# Designing a minibinder against a GYD domain

Our target is a GYD domain superfamily protein from Chloroflexota, or possibly one domain of it.

Target sequence: MATYVMLTTLTDQGRKTIKENPQRIKEVNKEVEAMGVKILAQYALLGPYDFINILEAKDNKVVSKVAVELGARGTLQTLTMAAMTLDEFIGNL

Starting binder: SEKIKEREKEFQQVLMLVSERMGYGLSRKEEQIFALFLGSAVMAAMKYPEASMEELIKMLEKLAEKVGDPFFLRLARAWKETYEEINS

Here is the predicted structure of the unmutated complex.
Amino acid sequence: MATYVMLTTLTDQGRKTIKENPQRIKEVNKEVEAMGVKILAQYALLGPYDFINILEAKDNKVVSKVAVELGARGTLQTLTMAAMTLDEFIGNL
Amino acid sequence: SEKIKEREKEFQQVLMLVSERMGYGLSRKEEQIFALFLGSAVMAAMKYPEASMEELIKMLEKLAEKVGDPFFLRLARAWKETYEEINS
Repeated sequence: MATYVMLTTLTDQGRKTIKENPQRIKEVNKEVEAMGVKILAQYALLGPYDFINILEAKDNKVVSKVAVELGARGTLQTLTMAAMTLDEFIGNL
Repeated sequence: SEKIKEREKEFQQVLMLVSERMGYGLSRKEEQIFALFLGSAVMAAMKYPEASMEELIKMLEKLAEKVGDPFFLRLARAWKETYEEINS
């Protein structure tokens, strides 16, 4: 299992969708988790990104599939990176 | 507790503001450090829900030393300064 940071940006269509149905965020979360990702944390942001997600997944292939799926919907764009676990950082302090 | 809820409110506010203030004009390398920093802050807050914002700031400063990247250090400083502004 590995941890990932996913920053997301809503497209114009994504903003319209959320405005009309704010519950869509929860629906998308369920769909993403069904693909083999666990959402450990999710926060709304200001600035160039709209959400930050901390994800857990088996490997890069799972997360890559999720990122492609989300991008293909036309409602989100993603920036994803593998993240070192915080336990590793805290263990070295 | 009410202390944990207050910390989470302050955390979310600082997270949003730092993202807005520091998220523009980044090189590709800086975007990676930006994502690493924001992720580290969220993971620290998740693991230590009882930690104060001051304790979280110290953790991020320690992480900045371990990471050794000047932009990560600037983000940690921006986090501290942003927290201090909303509490002034």

The structures and effects we discuss all come from computer prediction, and real binding may differ.

## The target's L45–G47 loop and nearby Y43

We begin with S19A, in the binder's first helix, and it gives a better predicted binder. The serine rests against target L45 and hydrogen-bonds to the backbone of target L46. Alanine keeps the packing and gives up the bond, which suggests that the bond is dispensable. Contacts also shift elsewhere, with binder A35 reaching target L7, so the gain may not be local. We carry S19A forward.

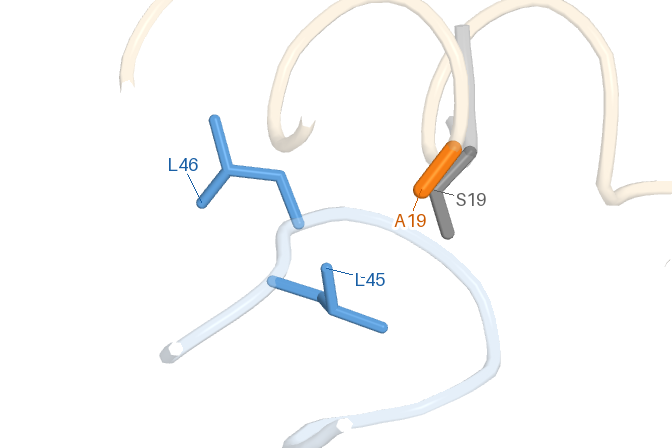
S19A beside target L45 and L46, with the old side chain in gray, the new one in orange and target residues in blue. Only one of the repeated predictions is pictured each time, with dashes for its possible hydrogen bonds; the text counts only contacts that most of the models share.

Next door, E20I is predicted to impair binding severely. The glutamate lies against target L46 and G47, and its backbone hydrogen-bonds to that of L46. With isoleucine, the binder cannot be placed reliably. Perhaps a side chain that branches so near the backbone obstructs this close approach.

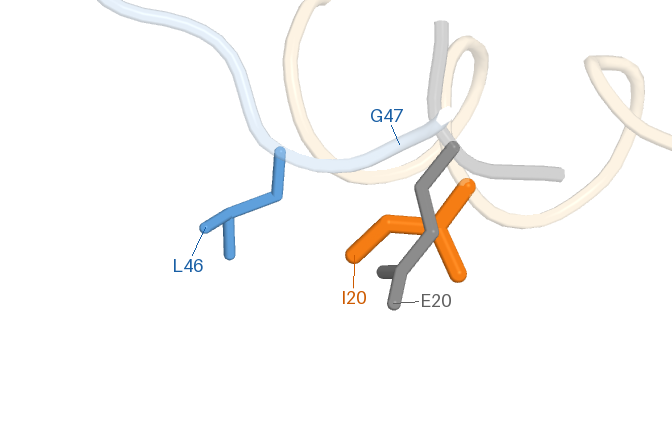
E20I, with target L46 and G47.

In the second helix, V42W makes a far poorer predicted binder than the best design so far. Valine fits among target Y43, I52 and I54. Tryptophan loses I52, reaches target L40 and A41, and hydrogen-bonds to Y43, while binder E8 loses its own bond to that tyrosine. The large ring probably cannot settle where valine does.

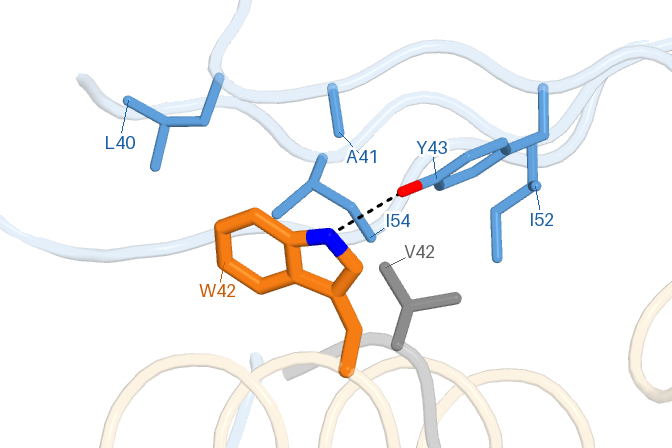
V42W among target L40, A41, Y43, I52 and I54.

Now take F11M and Q32M together, a pair that underperforms badly in silico. In the first helix, methionine meets target Y43 as the phenylalanine did. In the second, position 32 only grazes target M81 before and after. Binder F34 and A35 also lose hold of target L7. Removing an aromatic partner for Y43 could be costly, but we cannot separate the two mutations.

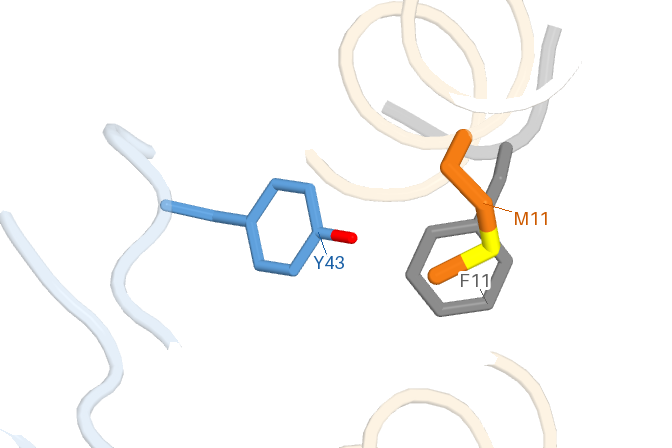
F11M next to target Y43.

Back at binder position 19, the A19T design is predicted to bind more weakly. Threonine touches target L45 just as alanine does, but farther away binder V42 loses target I52, and binder F34 loses target L7. A branched side chain, less comfortable in a helix, may nudge the whole interface. We keep alanine.

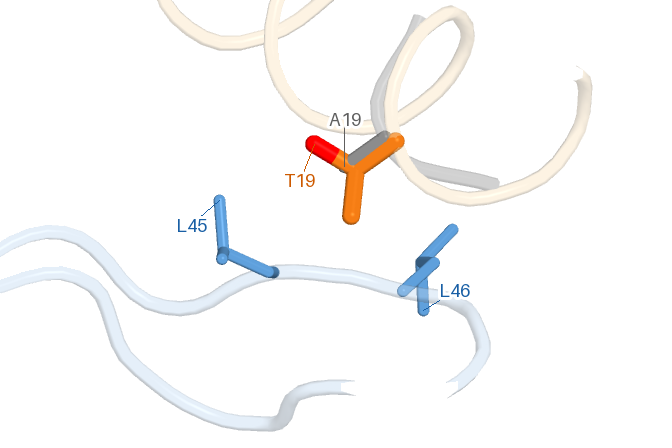
A19T, with target L45 and L46.

## The target's sheet and its borders

L36Q, in the second helix, is predicted to improve binding. Leucine leans on target F89, whereas glutamine lies along target M81 and hydrogen-bonds to the backbone of target A82. An amide can satisfy an exposed backbone group on a strand, which leucine cannot do, and that is a likely source of the gain. L36Q joins S19A in the best design so far.

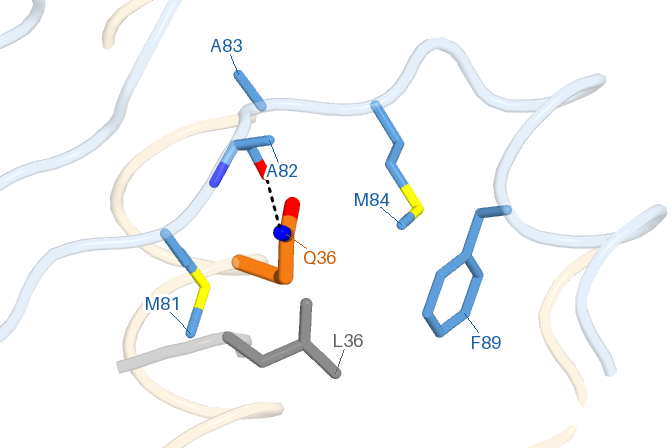
L36Q near target M81, A82, A83, M84 and F89.

Farther along that helix, A45N leaves predicted binding about where it was. Alanine has no lasting contact with the target, while asparagine hydrogen-bonds to target Y43. The new bond may only repay the cost of taking polar groups out of water. This design is set aside.

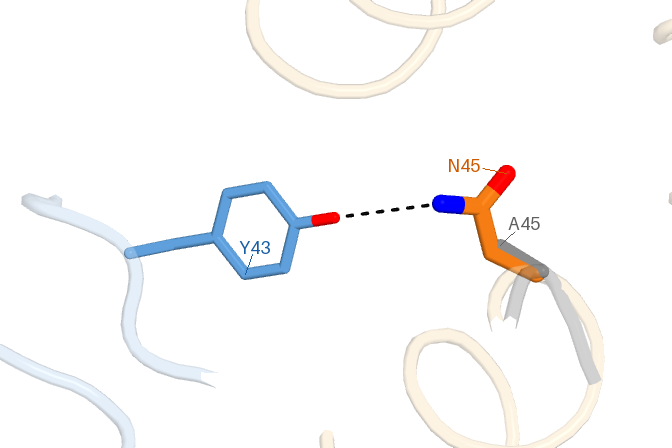
A45N and target Y43, with the old binder laid onto the new pose.

Combining L38R with K66M gives a much poorer predicted binder. Beforehand, L38 in the second helix just brushes target L45 and I52, and K66 in the third brushes target I90. Afterward, there is no dependable arrangement of the complex to inspect. Arginine's charge may be unwelcome by that hydrophobic patch, though either mutation could be responsible.

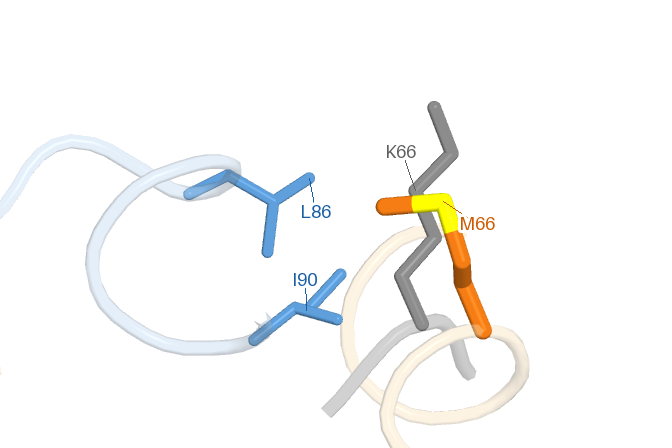
K66M near target L86 and I90, with the variant laid onto the earlier design's pose.

With K9E, in the first helix, predicted binding is essentially unchanged. Neither lysine nor glutamate holds a contact with the target, which is probably why reversing the charge matters so little. The lysine stays.

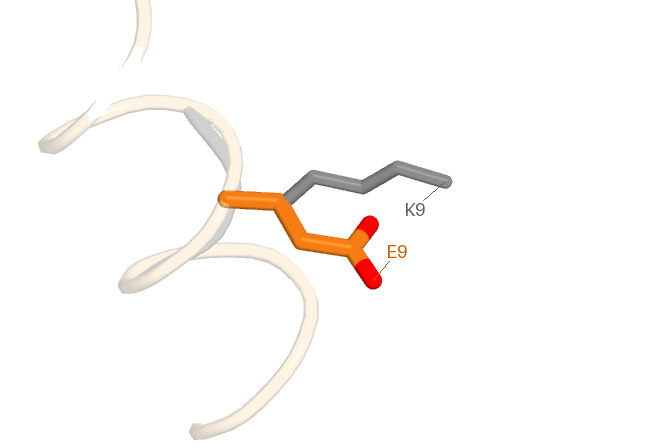
K9E, with the old binder laid onto the new pose and no target residue close enough to draw.

L15E, in the same helix, is predicted to weaken binding drastically. The leucine nestles against target Y43 and L45, and with glutamate the prediction finds no convincing way to dock the binder. The likely problem is that we remove hydrophobic packing and put a charge in its place.

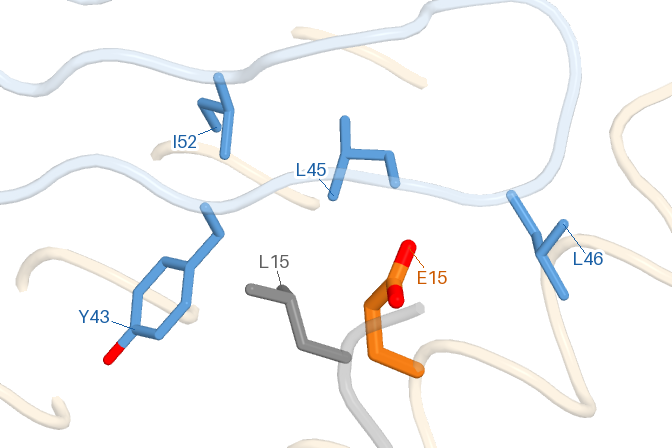
L15E among target Y43, L45, L46 and I52.

Here is A45N again, now with S40A, and the pair outperforms the best design so far in silico. Asparagine again adds a hydrogen bond to target Y43, while neither serine nor alanine at binder position 40 has a steady target partner. Elsewhere, binder M59 gains target L93 and binder V67 loses target F89. Since A45N alone made no clear difference, S40A seems to matter, by itself or together with it. Alanine may stabilize the second helix, but the contacts do not establish that. Both mutations go forward.

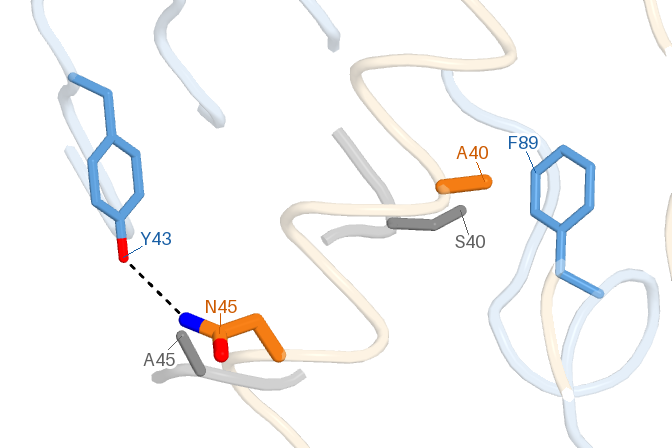
S40A and A45N, with target Y43 and F89.

## The loop, the sheet and the target's C-terminal end

What if we undo our first mutation with A19S? The design performs about equally in silico. Serine keeps the contact with target L45 and restores the bond to the backbone of target L46, while binder M59 slips off target L93. Alanine's earlier advantage thus appears to depend on the rest of the sequence. Both small residues fit here, and we stay with alanine.

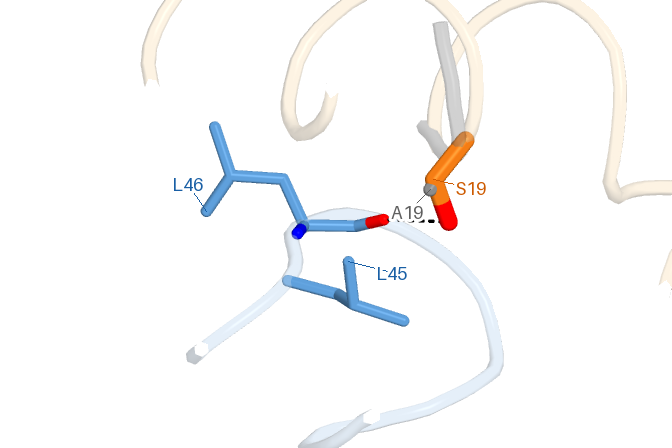
A19S beside target L45 and L46.

Another reversal, Q36L, comes with L17F, and this design is predicted to bind far more weakly. In the first helix, phenylalanine presses on target L46, which leucine hardly reached. At binder position 36, leucine keeps target M81 but loses target M84 and the backbone bond to target A82. Binder E31 also loses its hydrogen bond to target Y49. This fits the earlier preference for glutamine, although L17F may share the blame.

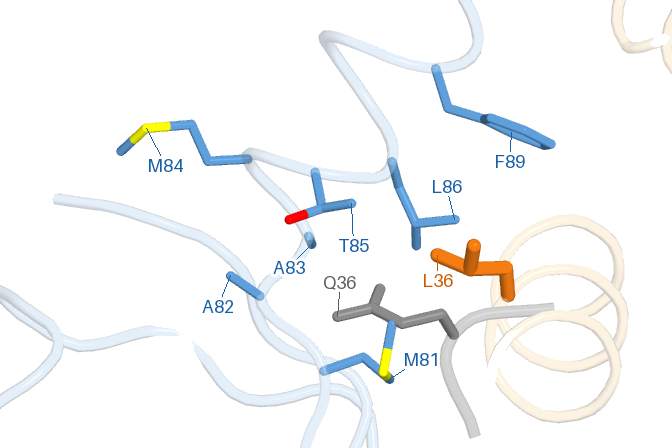
Q36L, with target M81 through L86 and F89.

In the third helix, K66L is predicted to impair binding. Lysine has no persistent target contact at this stage. Leucine reaches target F89 and L93, while binder M59 loses L93. The added hydrophobic packing looks attractive, so the contacts do not readily explain the result. We retain lysine.

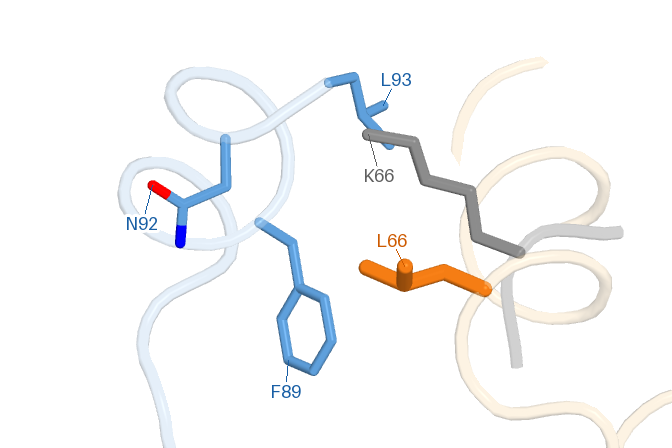
K66L near target F89, N92 and L93.

The design with A35P and K62A underperforms by a wide margin in silico. Proline keeps alanine's contacts with target L7 and M81 and adds target L79, but nearby binder E31, Q32 and F34 lose their contacts with target Y49, M81 and L7, respectively. In the third helix, shortening K62 removes its contact with target L93. Proline lacks the backbone hydrogen used in helical bonding and may distort the second helix, though its effect is not isolated.

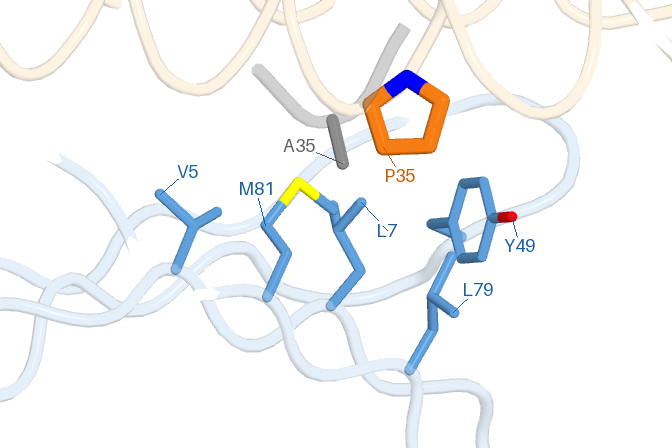
A35P among target V5, L7, Y49, L79 and M81.

Pairing E20D with L63E yields a poorer predicted binder. Aspartate preserves the backbone bond to target L46 and the packing against L46 and G47. Glutamate in the third helix still meets target F89, as leucine did. Meanwhile, binder E31 loses target Y49 and binder Q32 loses target M81. A charge against the phenylalanine ring is a plausible cost, but we cannot rule out E20D.

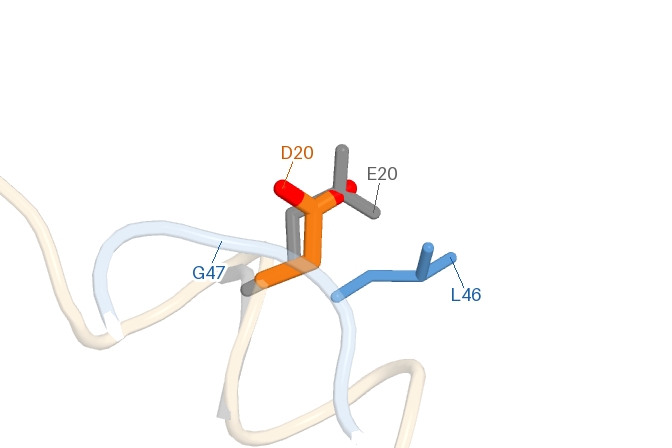
E20D, with target L46 and G47.

E8Q, early in the first helix, makes little difference to predicted binding. Glutamate both touches and hydrogen-bonds to target Y43, whereas glutamine only skims it, and binder M59 loses target L93. Neither contact seems essential in this setting. The glutamate remains.

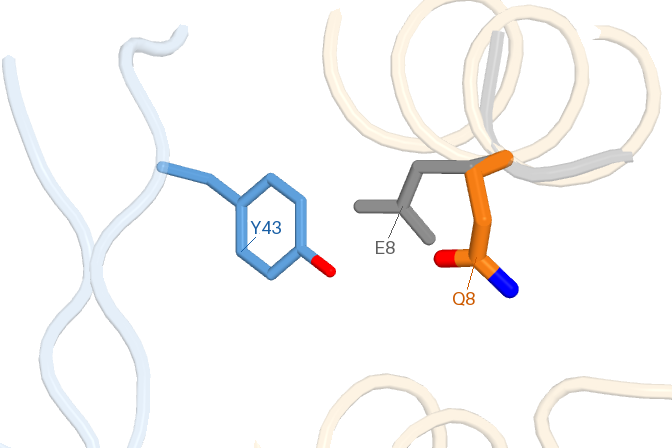
E8Q next to target Y43.

## The interface as a whole

The best design overall carries S19A, L36Q, S40A and A45N. It is predicted to bind far more tightly than the starting design, and its interface is modelled with confidence.

Final binder: SEKIKEREKEFQQVLMLVAERMGYGLSRKEEQIFAQFLGAAVMANMKYPEASMEELIKMLEKLAEKVGDPFFLRLARAWKETYEEINS

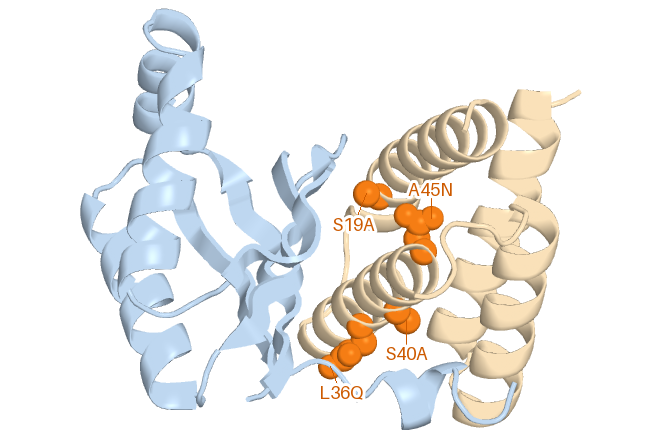
The final complex, with the target in pale blue, the binder in pale orange and side chains that differ from the start as orange spheres.

So what does this target want? The predictions favor a hydrophobic center, with binder F11 and L15 against target Y43, L15 also on target L45, and a compact V42 against target I52 and I54. Along the target's L45–G47 loop, they favor a small alanine or serine at binder position 19, and a residue such as glutamate at position 20 that lets the backbones hydrogen-bond.

On the second helix, binder F34 and A35 cover target L7, and the clearest polar preference is glutamine at position 36, reaching the backbone of target A82. Alanine at binder position 40 is favored in company with asparagine at 45. In the third helix, binder L63 and K62 rest on target F89 and L93, though neither is tested alone.

The predictions argue against a negative charge at binder position 15, branching near the backbone at 19 or 20, a bulky ring at 42 and leucine at 66. With less certainty, because they come in paired mutations, they also discourage proline at 35, arginine at 38 and glutamate at 63. Extra contacts alone do not ensure better predicted binding, so choose side chains whose size and polarity suit the surface they meet.